The target is small ribosomal subunit protein uS9: MANTQYAGTGRRKVSVARVRLTPGSGKITINNRSFEEYIPAANLRAVVIQPFAVTSTDGTYDVNVNVVGGGFAGQAGATRHGIARALLQVDPDFRPALKSAGLLTRDSRMVERKKPGLKKARRASQFSKR

The starting design is an 82-residue minibinder: SRERMAKRLVERFVNLLLKGEITEAQAKRELAKAVERLGLTDAEVLRAIFDKIPETSSEEAIRKYLILLRIYAKIVADREAQ

Predicted starting complex, target first:
């Protein structure tokens, strides 16, 4: 009973988040601080809880996170990714929703669908560092 | 672009929810119809919601984006029960 725990590691940029879910009431603790203390910006807190929204598991699990590296935006993304992977341990049937949302990849490539067309007509695509 | 189209769609529905002009049940039906009409994939819609959240500073708007996210997850779940 006390050892029911679902784990997942998430990554975003240089951030790495180790996530542990236990049955509970939805309390989130990050690096030994409350969710609101660690991430004061509500929009970044909303990033973290997206996997729970997608799977309709809000309030079902307490979350304990150890996250390192990067800034708060990267850490929020890494934590989101780790939660999504931990939710797969809870119930594999969550996979279609989590995968459709791109929550199971550490880098969503959120600009576009997979496509090799890199001919962006922007200066940035022409790095002369060679 | 499809990405811009998806972002406009989700923003429109969040604005309707903010103004109280639609209910959550109406949003579920109307969002599902709009997504089909525009030919958007589930991934494109969900990604648009995810991308708008960090761009939003209003806590009330953030709550509506999270509501819309739950609504769309329900749409996806209903489809996969088929």
């Amino acid at each position: 009973m006390a050892n029911t725990q679902y784990a997942g590691t998430g990554r975003r940029k240089v951030s790495v988040a180790r996530v542990r879910l236990t049955p509970g009431s939805g309390k989130i603790t990050i690096n030994n601080r409350s969710f609101e203390e660690y991430i004061p910006a509500a929009n970044l807190r909303a990033v973290v809880i997206q996997p729970f929204a997608v799977t309709s598991t809000d309030g079902t699990y307490d979350v304990n996170v150890n996250v390192v590296g990067g800034g708060f935006a990267g850490q929020a993304g890494a934590t989101r990714h780790g939660i999504a992977r931990a939710l797969l341990q809870v119930d594999p049937d969550f996979r279609p929703a989590l995968k459709s949302a791109g929550l199971l990849t550490r880098d969503s490539r959120m600009v576009e669908r997979k496509k090799p067309g890199l001919k962006k007509a922007r200066r940035a695509s022409q790095f002369s560092k060679r | 672009s499809r990405e811009r189209m998806a972002k406009r769609l989700v923003e429109r529905f969040v604005n309707l929810l903010l103004k109280g002009e639609i209910t959550e049940a109406q949003a579920k039906r109307e969002l599902a119809k709009a997504v089909e009409r525009l030919g958007l994939t589930d991934a494109e819609v969900l990604r648009a919601i995810f991308d708008k959240i960090p761009e939003t500073s209003s806590e009330e708007a953030i709550r509506k984006y999270l509501i819309l996210l739950r609504i769309y997850a329900k749409i996806v779940a209903d489809r996969e029960a088929q």

The site is a mostly helical surface of uS9, where nonpolar A46, I49, A53, V54, A101 and L103 mix with polar N43 and Q50. The binder lays its third and fourth helices across it. Every structure and binding outcome here comes from computation rather than experiment. Each candidate makes replacements in the incumbent, the best binder design so far, and is judged against it.

## F50W and R70G

What happens when F50W enlarges a ring and R70G removes a side chain? The pair is predicted to be damaging, leaving no reliable pose. F50 nestles among target Q50, V54, A101 and L103, where tryptophan may not fit. Glycine forfeits R70's salt bridge to target D58 and may loosen helix 4.

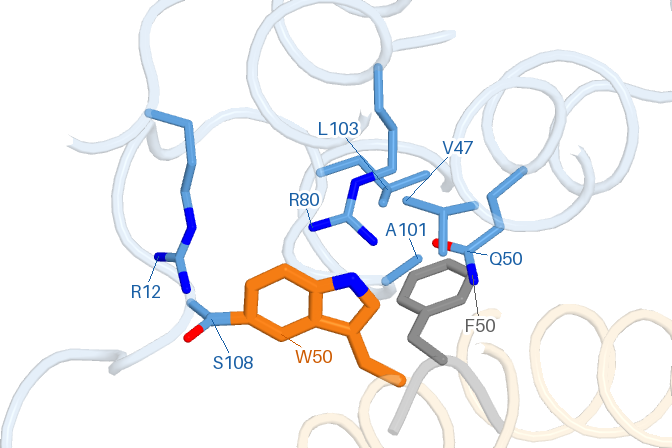
F50W near target Q50, A101 and L103, with the old side chain gray, the new one orange and target residues blue. Only one of the repeated predictions is pictured each time, with dashes for its possible hydrogen bonds; the text goes by what most predictions agree on, which may be fewer bonds.

## R47S and A73V

How does the binder take R47S with A73V? The result is computed to be unfavorable, with uncertain docking. Serine may fall short of target M110, which R47 reaches, while valine may crowd the spot where A73 meets target V54.

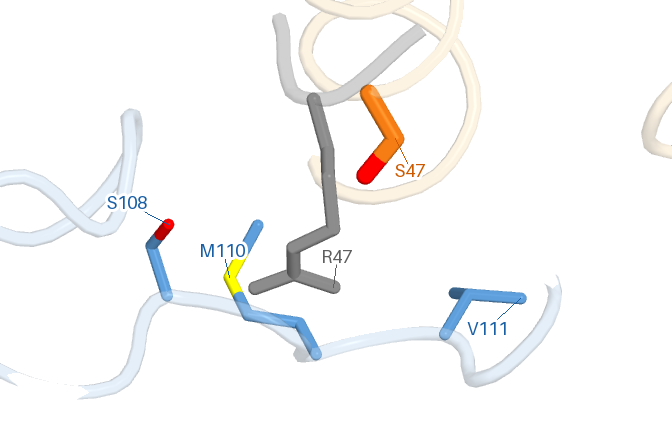
R47S beside target S108, M110 and V111.

## I53R and R70F

What if I53R adds a charge and R70F removes one? This is predicted to impair binding, and no dependable complex emerges. I53 lies against target N43, A46 and Q50, where burying arginine could be costly. Phenylalanine cannot form R70's salt bridge.

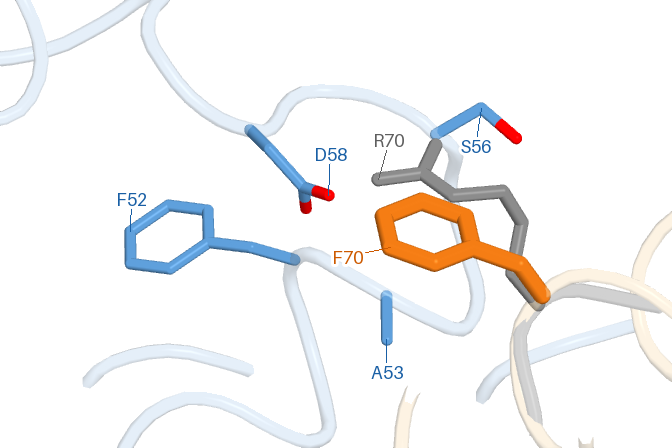
R70F, overlaid on the incumbent's pose, near target A53 and D58.

## E44D and F50Y

Do the conservative replacements E44D and F50Y matter? They are predicted to be tolerated, with little overall change, so the incumbent stays. Y50 keeps the ring against target Q50 and L103, loses V54 and hydrogen-bonds to the A101 backbone. D44 grazes target R113, whereas E44 has no steady partner. As the pose shifts, helix 4 gains some packing, but other contacts lapse, including binder I53 with target A46.

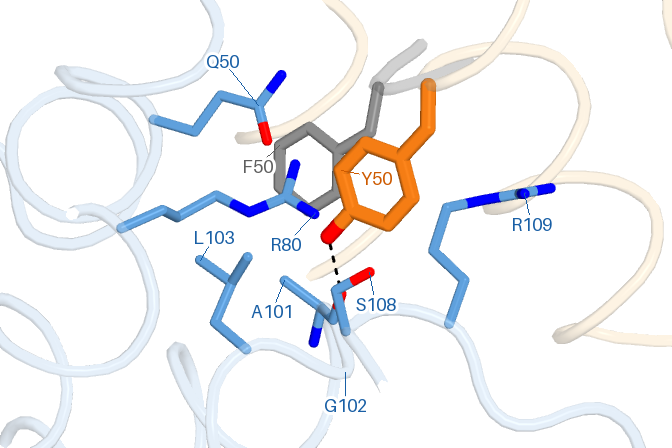
F50Y among target Q50, A101 and L103.

## F50Y and I53R

How does F50Y fare alongside I53R? This candidate is computed to be unfavorable and cannot be placed reliably. Since tyrosine is tolerated in the previous candidate, the arginine replacing nonpolar I53 is the likelier cause.

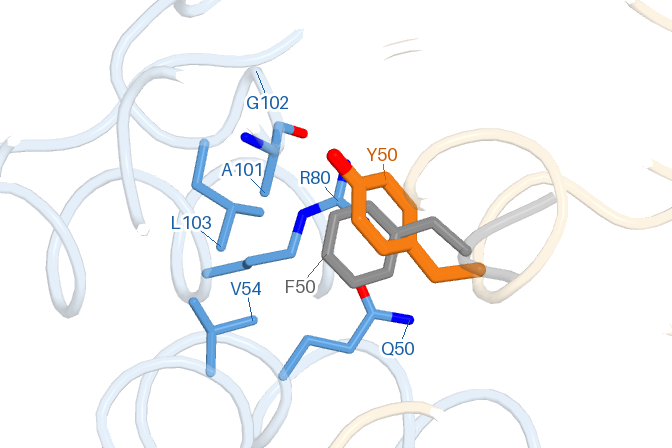
F50Y, overlaid on the incumbent's pose, near target Q50, V54 and A101.

## I53N and E80W

What comes of I53N with E80W? Together they are predicted to be damaging, and the binder's position becomes unclear. Asparagine gives up the nonpolar surface that I53 offers target A46. E80 only brushes target P96, so it has less to lose.

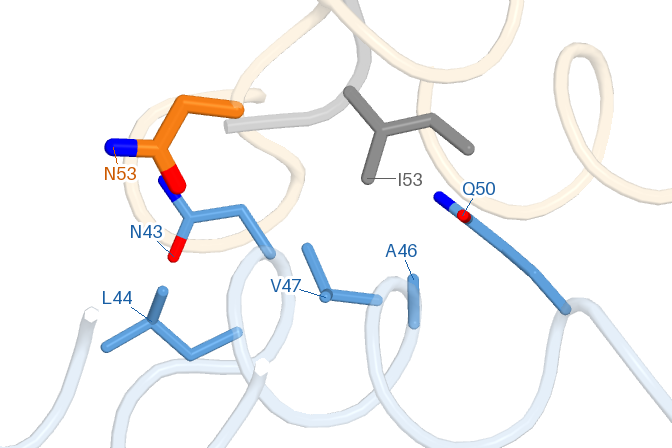
I53N, overlaid on the incumbent's pose, beside target N43, A46 and Q50.

## I53Y and P54L

What about changing neighbors in helix 3, with I53Y and P54L? The combination is predicted to impair binding, with no convincing pose. Tyrosine may be too bulky for I53's place, and leucine could disturb P54's contacts with target N43 and V47. This candidate cannot separate the effects.

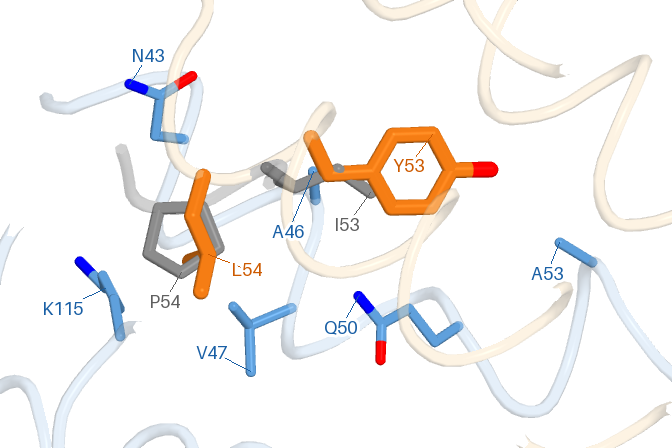
I53Y and P54L near target N43, A46 and V47.

## E3D and R47L

Where do E3D and R47L lead? They are computed to be unfavorable, leaving the complex unresolved. E3, in helix 1, only skims target V111 and E112. Leucine might seem suited to R47's partner, target M110, so the contacts offer no clear explanation.

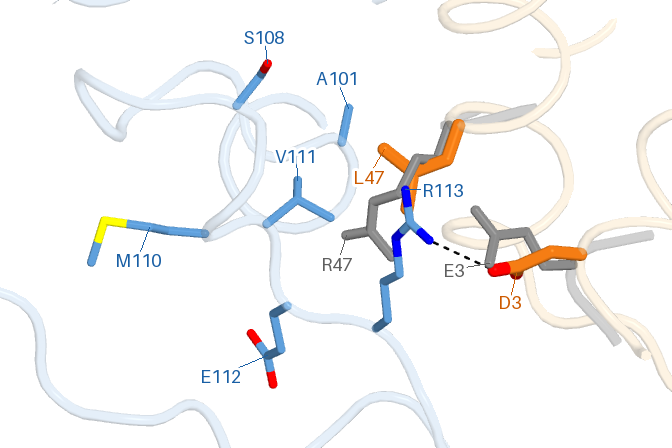
R47L and E3D near target M110, V111 and E112.

## I53Y and A73F

How does the interface respond to rings from I53Y and A73F? Adding them is predicted to be damaging, and the docking is doubtful. I53 already touches target A46 and Q50, and A73 touches target V54, so crowding is plausible at either position.

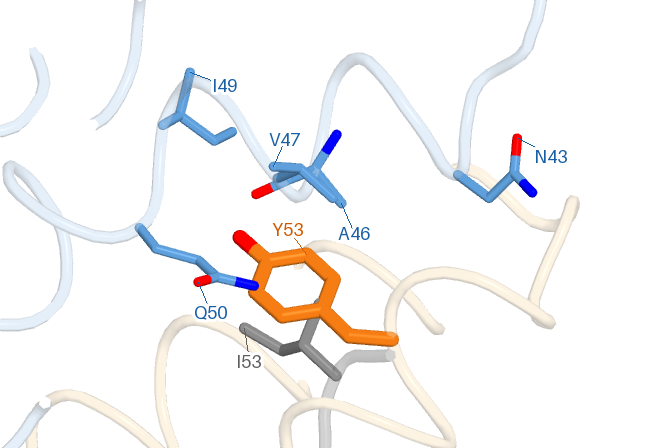
I53Y beside target N43, A46 and Q50.

## E59A and R70A

What does trimming helix 4 with E59A and R70A do? It is predicted to impair binding, and no trustworthy pose remains. Alanine may miss target A42, which E59 rests against, and it cannot replace R70's charge pairing with target D58.

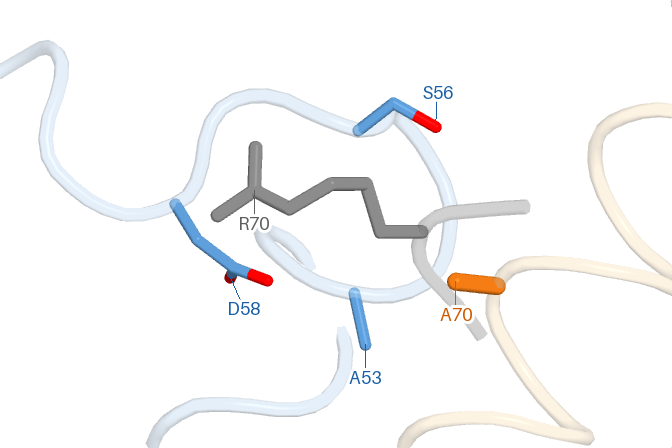
R70A near target A53, S56 and D58.

## P54A and L66F

How do P54A and L66F work together? The pairing is computed to be unfavorable, with no settled placement. Alanine may lose P54's packing against target V47, while a rigid phenyl ring may overfill L66's space beside target A46 and I49.

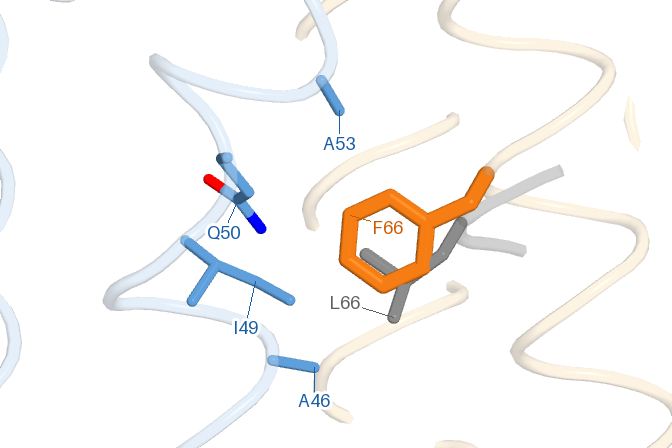
L66F near target A46, I49 and A53.

## L66I and E80W

What if L66I accompanies E80W? These replacements are predicted to be tolerated, roughly matching the incumbent without displacing it. I66 holds target I49 but loses A46, while W80 turns a glancing touch on target P96 into real packing. Gain and loss may cancel. The result also points to I53N as the problem in the earlier E80W candidate.

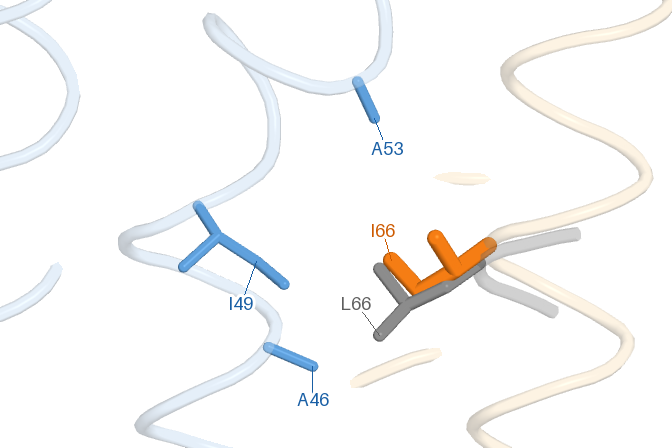
L66I beside target A46, I49 and A53.

## T56A and L69Y

What follows from T56A in the loop and L69Y in helix 4? The change is predicted to be damaging, and the pose becomes unreliable. L69 fits against target Q50, A53 and V54, perhaps too snugly for tyrosine. T56 has a backbone hydrogen bond to target N43, which alanine could disturb by reshaping the loop.

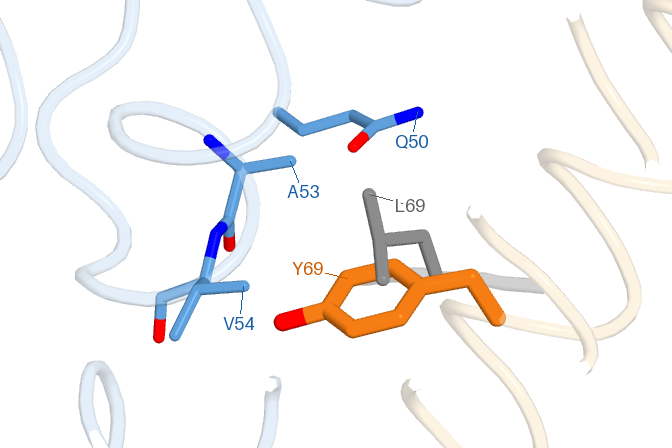
L69Y near target Q50, A53 and V54.

## F50Y and P54L

What happens when F50Y meets P54L? The pair is predicted to improve binding greatly, and both enter the new incumbent. Y50 again hydrogen-bonds to the backbone of target A101 while contacting Q50 and L103. L54 retains the backbone hydrogen bond to target N43 but loses V47. The binder shifts, bringing its L66 against target Q50 and A53 and its R70 against A53, while its I53 and L69 shed some packing.

Replacing proline may free the backbone to settle around the tyrosine's new bond. Neither replacement is tested alone, however, so the credit belongs to the pair.

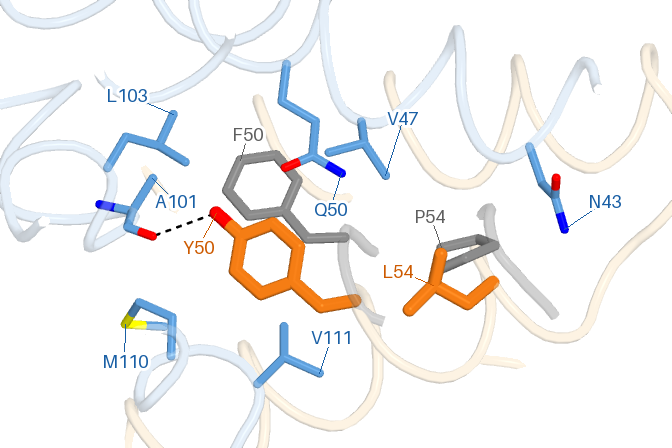
F50Y and P54L with target N43, Q50, A101 and L103.

## T56S and A73L

How does this incumbent handle T56S and A73L? They are computed to be strongly unfavorable, leaving no credible pose. T56 now only grazes target N43, and A73 lightly touches target V54, A97, S100 and A101. Those light contacts may mark a gap too narrow for leucine, though serine could also contribute.

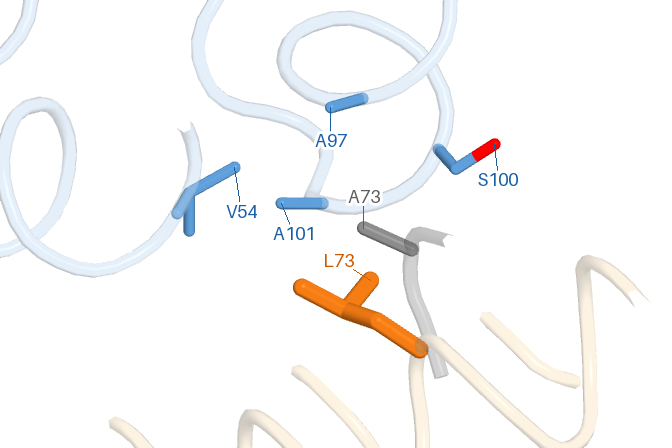
A73L among target V54, A97, S100 and A101.

## Q26E and L46Y

What do Q26E and L46Y bring? They are predicted to be highly advantageous, and both are carried forward. Where L46 contacts target A101 and M110, Y46 lies against S100 and A101. The pose shifts again: binder L69 regains target A53, binder L66 leaves target Q50 and A53, and binder V76 leaves target S100.

Position 26, in helix 2, has no steady target contact before or after. A broad ring covering small target side chains is therefore the likelier explanation, although L46Y is not tested alone.

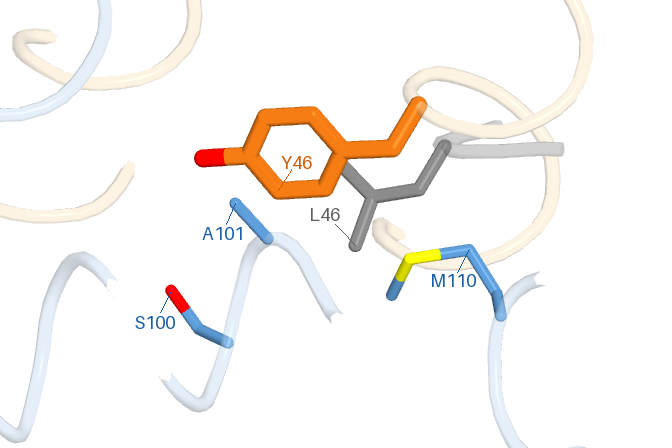
L46Y beside target S100, A101 and M110.

## The resulting design

The best design overall carries Q26E, L46Y, F50Y and P54L, and is predicted to bind far better than the start: SRERMAKRLVERFVNLLLKGEITEAEAKRELAKAVERLGLTDAEVYRAIYDKILETSSEEAIRKYLILLRIYAKIVADREAQ

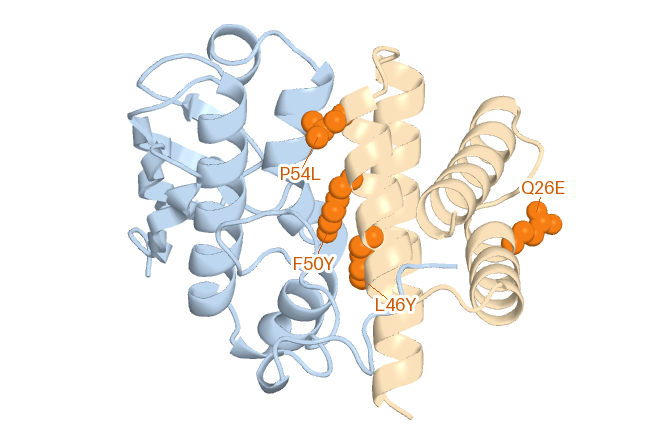
The whole final complex, with the target pale blue, the binder pale orange and the replaced side chains as orange spheres.

## What uS9 wants from a binder

On binder helix 3, the predictions favor tyrosine at 46, covering target S100 and A101, and at 50, packing against target Q50 and hydrogen-bonding to the A101 backbone. Y50 is favored together with L54, which in the final complex touches target V47 and keeps the backbone bond to N43.

On helix 4, they favor aliphatic side chains along the target's helical surface: I62 against target A42 and N43, L66 against target A46 and I49, and L69 against target Q50, A53 and V54. Isoleucine also appears acceptable at 66.

The predictions disfavor candidates that enlarge binder A73, put rings at 66 or 69, make I53 polar, charged or aromatic, or give up R47 or R70. Because every replacement comes with a partner, these cautions are inferences from paired changes.